The starting design is a 126-residue nanobody that lies across the strands of the transcription factor Pcc1 from Methanomicrobiales, with its CDR3 loop reaching onto a neighbouring helix. All structures and binding outcomes described here are computed, not measured.

The target sequence is: MRHEALFRFRSAHAEPLFHAVCPEMEGECNPRSKATCLLEPPDTLILAVHAADIAALRASLNMWLRLILVAEEMQELLNNQETIQ

The nanobody starts as: DVQLVESGGGLVQAGGSLRVSCAASGRTDDIFLMGWFRQAPGKEREFVAAILWLDGTTYYADSVKGRFTISRDSAKNTVYLQMNSLKPEDTAVYYCAASIRSFILSYDAEDDYNYWGQGTQVTVSS

This is the structural model for those sequences.
């Protein structure tokens, strides 16, 4: 039986987050899981994960959510740089 | 190895309604999105509607919002497009499409759809 999770992330940085995450999903995955990411304009990123078992699901989610968090922090840093000049 | 078969096309008067169906068969376990595109004579294929298989979220092109409804019967692996208030400019071949890609740029990008039906003709007369 397949295990699935779907997360919607509402963020002003949804499009740059999508582009930051996209190459990692295509090239590198846990062999027991598959992740899909969809941009839902203007401000929502969808992450869907399918896994062979609950342990694989947890591992995949932890990895992708951490990647999204880092990407969002980088976008906030860039925005603060623009504000400061 | 997903096969998509459309049905339900035909000729209808302007202002009328028509429902087209698309049945998916084969390896349907990994379907992420199903949708409809259309191609009028001499024009590029354009997005009409899509449904996210996991939770039933729907997406529509601006030109069909409020007139068209996409729906699904997950037990039959079938997607439907109910087309109401039809206009002559809705005349096109309507294609069913399905995506199993590991990541998708947009629900309206035809390059992100892996499998396509043969199309069904919808003609709306004045």
């Amino acid at each position: 039986m397949r295990h699935e999770a779907l997360f919607r992330f509402r963020s002003a940085h949804a499009e740059p987050l999508f582009h930051a995450v996209c190459p990692e999903m295509e090239g590198e995955c846990n062999p027991r899981s598959k992740a899909t990411c969809l941009l839902e304009p203007p401000d929502t990123l969808i992450l869907a994960v399918h896994a062979a078992d609950i342990a694989a699901l947890r591992a995949s989610l932890n990895m992708w959510l951490r990647l999204i968090l880092v990407a969002e922090e980088m976008q906030e840093l860039l925005n603060n740089q623009e504000t400061i000049q | 190895d997903v096969q998509l078969v459309e049905s339900g096309g035909g000729l209808v008067q302007a202002g009328g309604s028509l429902r087209v169906s698309c049945a998916a068969s084969g390896r349907t376990d990994d379907i992420f999105l199903m949708g409809w595109f259309r191609q009028a004579p001499g024009k590029e294929r354009e997005f009409v509607a899509a449904i996210l298989w996991l939770d039933g979220t729907t997406y529509y092109a601006d030109s069909v919002k409020g007139r068209f409804t996409i729906s699904r019967d997950s037990a039959k692996n079938t997607v439907y497009l109910q087309m109401n208030s039809l206009k002559p400019e809705d005349t096109a071949v309507y294609y069913c499409a399905a995506s199993i890609r590991s990541f998708i740029l947009s629900y309206d990008a035809e390059d992100d759809y892996n499998y396509w039906g043969q199309g069904t003709q919808v003609t709306v007369s004045s």

Residues are numbered sequentially along each chain, without an antibody numbering scheme. CDR1 and CDR2 cover the target's strands, where CDR2 makes polar contacts with Arg8 and Glu40, while CDR3 forms backbone hydrogen bonds with target Lys34 and Cys37. Each round introduces mutations into the nanobody template, the best design so far, and is judged against it.

The first round makes S102P/L105T in CDR3, where Ser102 grazes target Met25, Glu26 and the strand from Lys34 to Cys37, and Leu105 rests on Phe18. Predicted binding is essentially unchanged, so the template stays. Pro102 settles against Met25 and forms a backbone hydrogen bond with Cys37, while Thr105 only brushes Phe18 and Leu39. A gain and a loss may cancel.

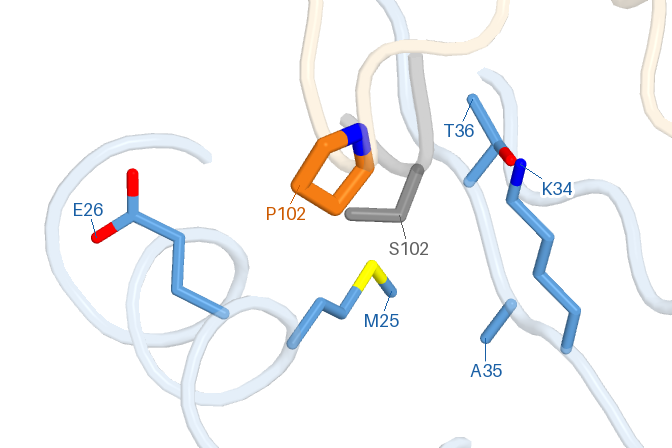
S102P near target Met25, Glu26 and Lys34 to Thr36, with the old side chain gray, the new one orange and target residues blue. Each close-up shows one of several predicted models, with close polar atoms joined by dashes; the description keeps to bonds found in a majority of the models.

Next comes T57K/Y59N/S102L/Y107W. In CDR2, Thr57 hydrogen-bonds to target Arg8 and Tyr59 to Glu40; in CDR3, Ser102 has its light contacts and Tyr107 skims Leu38 and Pro41. This variant is far less likely to bind, by the model, and cannot be placed reliably. A lysine beside Arg8 could be repelled, although any of the mutations might be responsible.

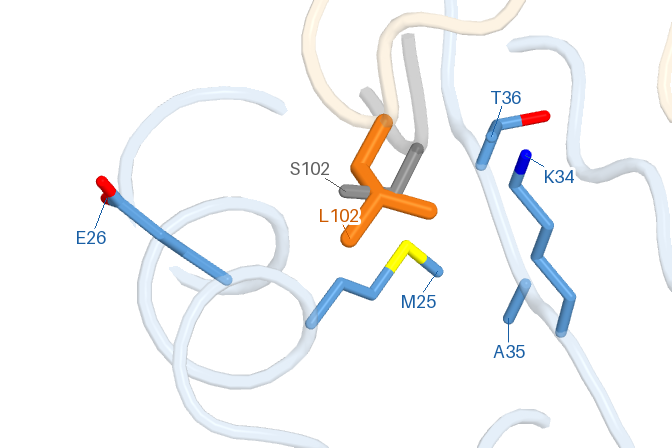
S102L beside target Met25, Glu26, Lys34, Ala35 and Thr36.

L54W/D55W replaces a leucine lying against target Glu4 and Leu6 and an aspartate that forms a salt bridge with Arg8. The model finds binding about as likely as before, and the template is retained. Trp54 reaches Arg2 and hydrogen-bonds to His50, while Trp55 covers Leu6, Ala48 and Val49. The new aromatic surface may merely compensate for losing the salt bridge and Thr57's bond to Arg8.

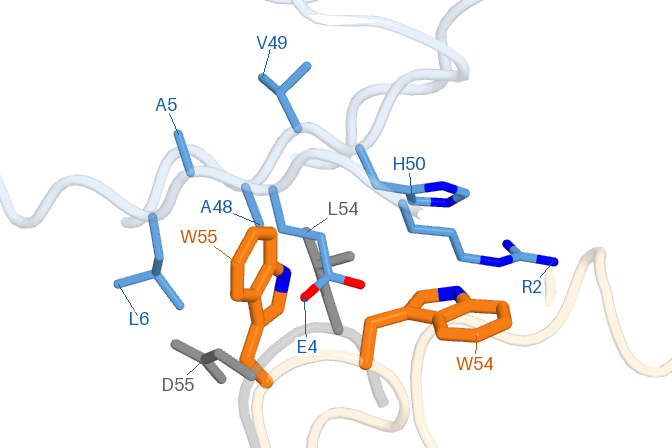
L54W/D55W near target Arg2, Leu6, Ala48 and His50, with the old binder laid onto the new pose.

Y59K/Y107L removes the tyrosine that leans on and hydrogen-bonds to target Glu40, along with the one skimming Leu38 and Pro41. The pair is predicted to weaken binding and yields no dependable pose. Lysine complements glutamate in charge, but a flexible chain may be a poor substitute for a ring holding a hydroxyl in place. The effect of Leu107 cannot be separated.

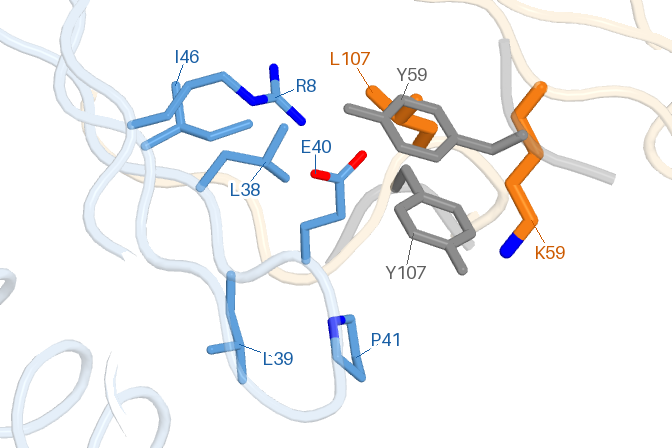
Y59K/Y107L with target Arg8, Leu38, Glu40 and Pro41.

I104V shortens a CDR3 residue that contacts target Thr36 and Leu38 and pairs its backbone with Cys37. Predicted binding holds steady, and the mutation is not adopted. Val104 gives up Thr36, keeps the other contacts and adds a backbone bond to Leu39. Both side chains branch at the β-carbon, which favors an extended backbone and may make them interchangeable here.

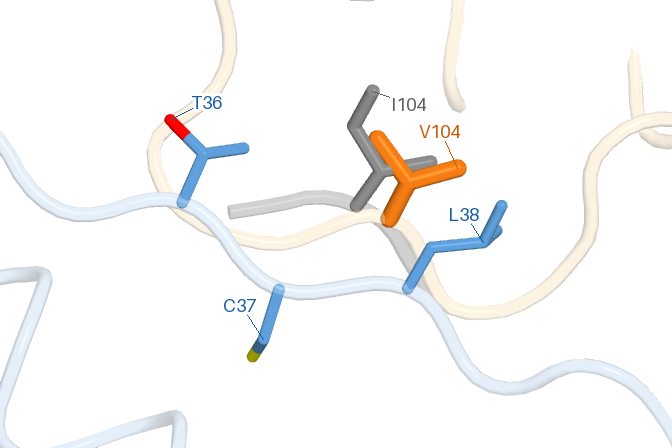
I104V against target Thr36, Cys37 and Leu38.

The following round is Y59A/R101F/L105Y/S106G. Tyr59 engages target Glu40 and Leu105 meets Phe18, whereas Arg101 only grazes Thr36, and Ser106 grazes Leu38 and Leu39. By the model, the result is less likely to bind, and its position is uncertain. Losing the Glu40 bond is again a candidate cause, as is crowding by Tyr105.

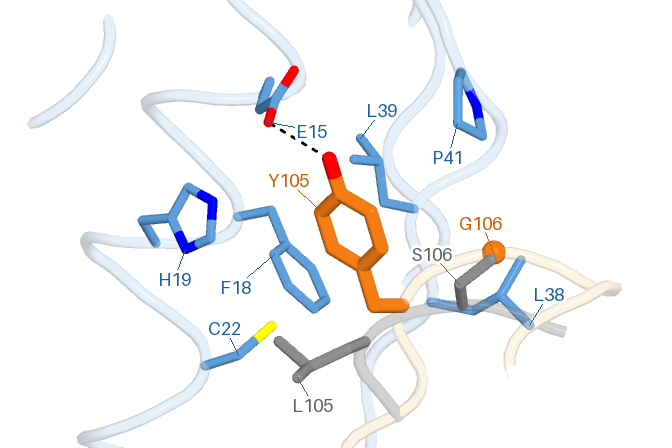
L105Y/S106G near target Phe18, His19, Leu38 and Leu39.

D29F/F32Y/T57D/I100R spans all three loops. Asp29 has no stable partner, Phe32 lies over target Thr36, Leu38 and Ala48, Thr57 bonds to Arg8, and the backbone of Ile100 bonds to Lys34. The combination is predicted to weaken binding sharply, leaving no trustworthy complex. Arg100 could bring positive charge too near Lys34, or Tyr32 could bury a hydroxyl, but neither idea is tested alone.

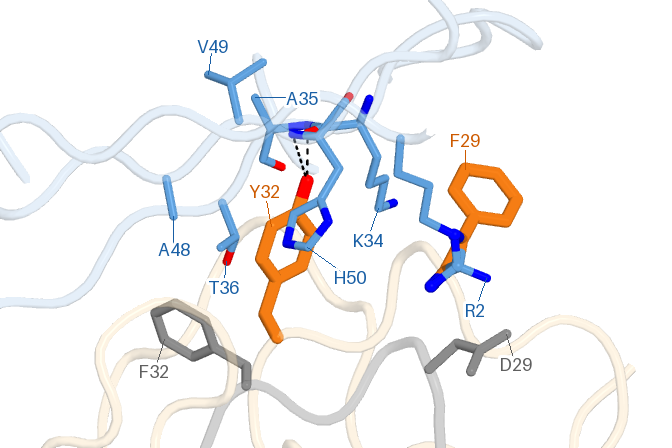
D29F/F32Y near target Lys34, Thr36, Ala48 and His50.

D29W/F103A changes the unengaged Asp29 again, together with a CDR3 phenylalanine resting on target Cys22 and Glu26. These mutations are predicted to strengthen binding, and the variant becomes the template. Trp29 finds no lasting partner, but Ala103 keeps both contacts, adds Phe18 and hydrogen-bonds to Glu26 through its backbone. Nanobody Arg101 and Ser102 also engage Glu26, the former through a salt bridge. The smaller side chain may let CDR3 approach the helix more closely, though a contribution from Trp29 cannot be excluded.

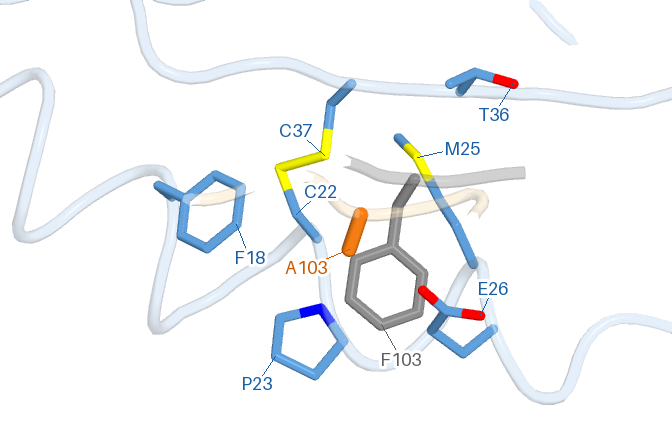
F103A beside target Phe18, Cys22 and Glu26.

In this template, Asp55 touches target Leu6 and pairs with Arg8, while Leu105 contacts Phe18, His19 and Leu39. Mutating them to give D55N/L105I makes binding less likely, by the model. Neutral Asn55 keeps Leu6 but loses the salt bridge, and Ile105 retains only Phe18. Either loss could matter, and neither residue brings new surface as the paired tryptophans did.

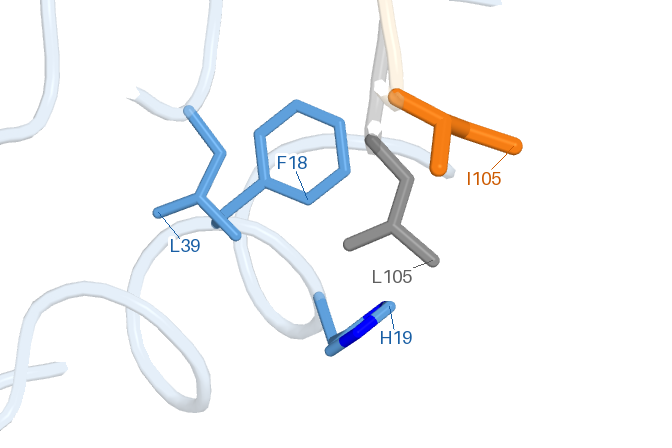
L105I with target Phe18, His19 and Leu39.

F32L/I100F/S102P/I104V follows. Phe32 covers target Thr36, Leu38 and Ala48, Ile100 brushes Lys34, Ser102 engages Met25, Glu26 and Cys37, and Ile104 touches Leu38 while bonding to Cys37 and Leu39. The model rates the variant more likely to bind, and all four mutations are carried forward. Leu32 and Phe100 make only light contact, Pro102 and Val104 preserve the backbone pairing, and Trp29 now lies against target Lys34 and His50. A smaller residue 32 may let CDR1 settle, and proline may stiffen CDR3, but no single mutation can be credited.

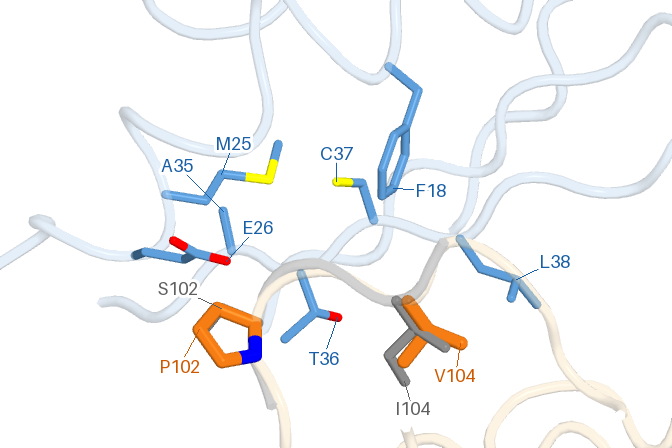
S102P/I104V alongside target Met25, Glu26, Cys37 and Leu38.

V104L alters only the valine that touches target Leu38 and pairs with the backbone of Cys37 and Leu39. A large drop in binding is predicted. Leu104 contacts Phe18 instead, its backbone bonds vanish, and neighbouring Leu105 loses His19 and Leu39. Since isoleucine is the same size and supports the pairing, the likely requirement is β-branching, which leucine lacks.

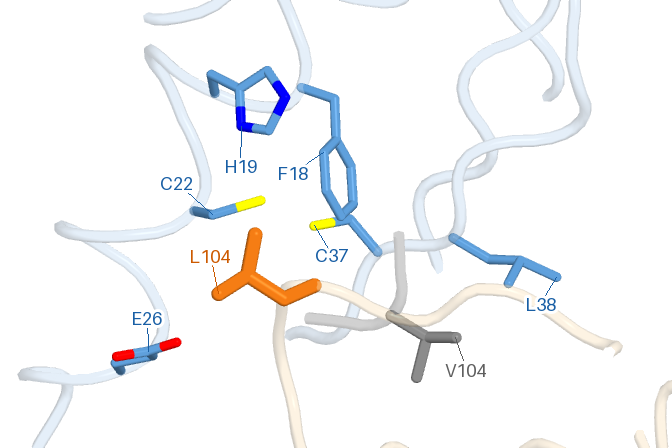
V104L among target Phe18, Cys22, Cys37 and Leu38.

L54F puts a ring in place of the CDR2 leucine on target Glu4 and Leu6. Binding is predicted to weaken. Phe54 keeps those partners and adds Ala5, Ala48 and His50, so the contacts do not explain the result. Nor is bulk alone a sufficient reason, since tryptophan was tolerated here alongside D55W.

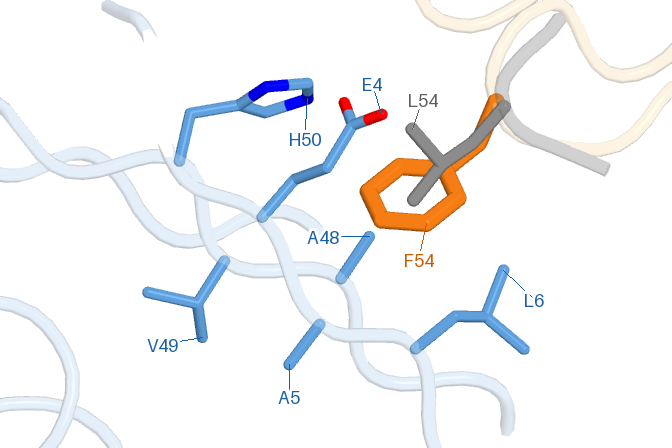
L54F over target Glu4, Leu6, Ala48 and His50.

L33Y/L54N exchanges that same leucine and another, in CDR1, that rests against target Leu38. The variant is much less likely to bind, by the model, which finds no convincing placement. Both mutations bring polar groups to largely hydrophobic contacts, where shedding water may be costly, and the larger tyrosine may also fit poorly.

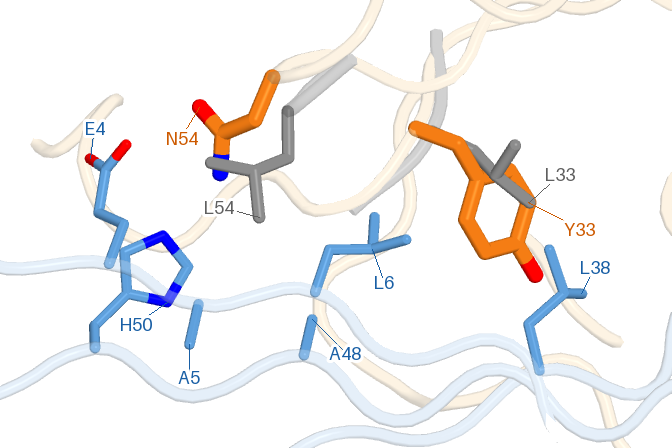
L33Y/L54N near target Glu4, Leu6 and Leu38, with the variant laid onto the earlier design's pose.

L33I changes just the branching of the side chain that meets target Leu38. This is predicted to weaken binding. Ile33 makes no persistent contact with the target, suggesting that leucine's shape, as well as its hydrophobicity, is needed to reach Leu38.

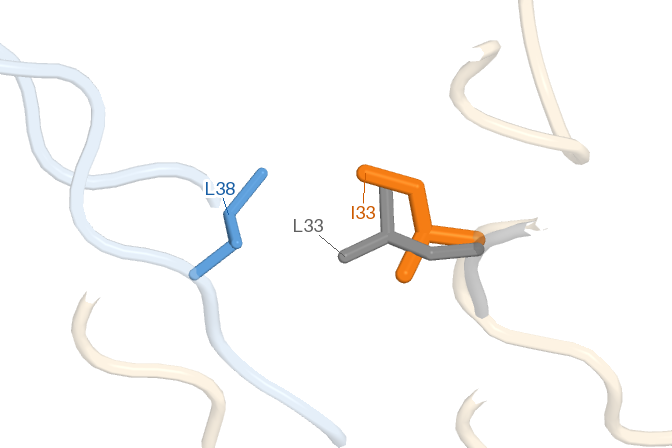
L33I next to target Leu38.

R101G removes a CDR3 side chain that by now only skims target Glu26 and Thr36. The mutation is predicted to strengthen binding and enters the template. Gly101 has no stable target contact, so the benefit is presumably indirect: glycine may ease the backbone conformation before Pro102, or remove a long charged chain that contributes little.

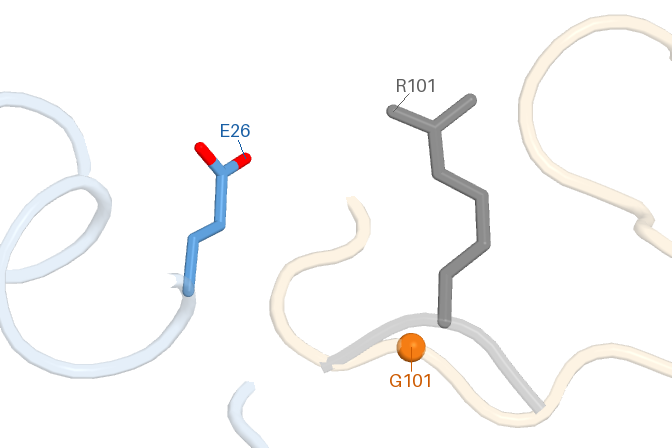
R101G near target Glu26.

L52E/A103F mutates a CDR2 leucine lying on target Leu6 and Ile46 and the alanine nestled against Phe18 and Cys22. Predicted binding weakens greatly, with no reliable pose, and the template stands. Glu52 would place a charge on a hydrophobic patch. Phenylalanine was accommodated at 103 in the starting design but may no longer fit the altered loop.

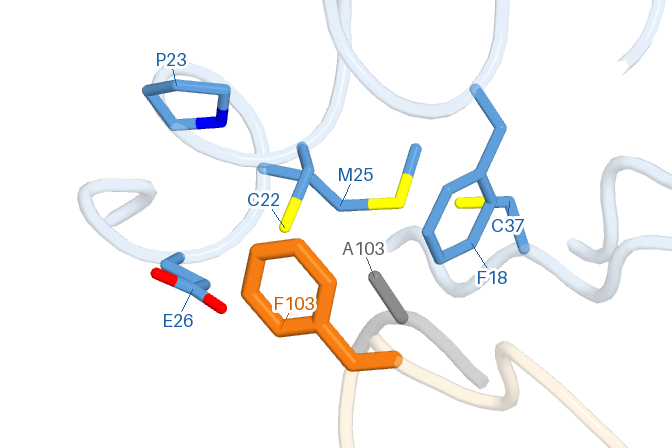
A103F near target Phe18, Cys22 and Glu26, with the variant laid onto the earlier design's pose.

The best design overall carries D29W/F32L/I100F/R101G/S102P/F103A/I104V. By the model, it is far more likely to bind than the starting nanobody, and its interface is predicted with confidence.

Its sequence is: DVQLVESGGGLVQAGGSLRVSCAASGRTWDILLMGWFRQAPGKEREFVAAILWLDGTTYYADSVKGRFTISRDSAKNTVYLQMNSLKPEDTAVYYCAASFGPAVLSYDAEDDYNYWGQGTQVTVSS

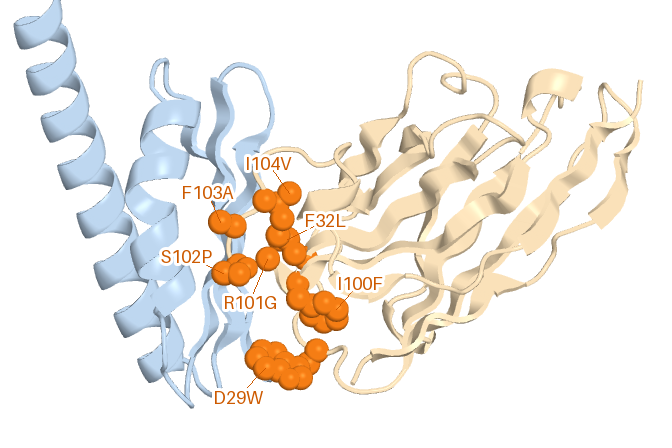
The whole final complex, with the target pale blue, the nanobody pale orange and side chains that differ from the start as orange spheres.

Against Pcc1, the predictions favor a CDR3 that pairs its backbone with target Cys37 and Leu39, with a β-branched valine or isoleucine at nanobody position 104. Glycine is preferred to arginine at 101. Pro102 against target Met25 and Glu26, a small Ala103 against Phe18 and Cys22, and Leu105 against Phe18 and Leu39 complete the fit, although their individual contributions are not isolated.

Across the target's strands, the predictions favor nanobody leucines at 33, on Leu38, and at 52 and 54, around Leu6. The best design also keeps polar partners for the charged residues: Asp55 and Thr57 for target Arg8, Tyr59 for Glu40, and Asp30 for Lys34, where Trp29 adds aromatic cover. The clearest substitutions to avoid are leucine at 104, isoleucine at 33 and phenylalanine at 54, each predicted to weaken binding by itself. Replacing Tyr59 or putting polar groups on the hydrophobic patches also looks unfavorable, though that evidence comes only from combined mutations.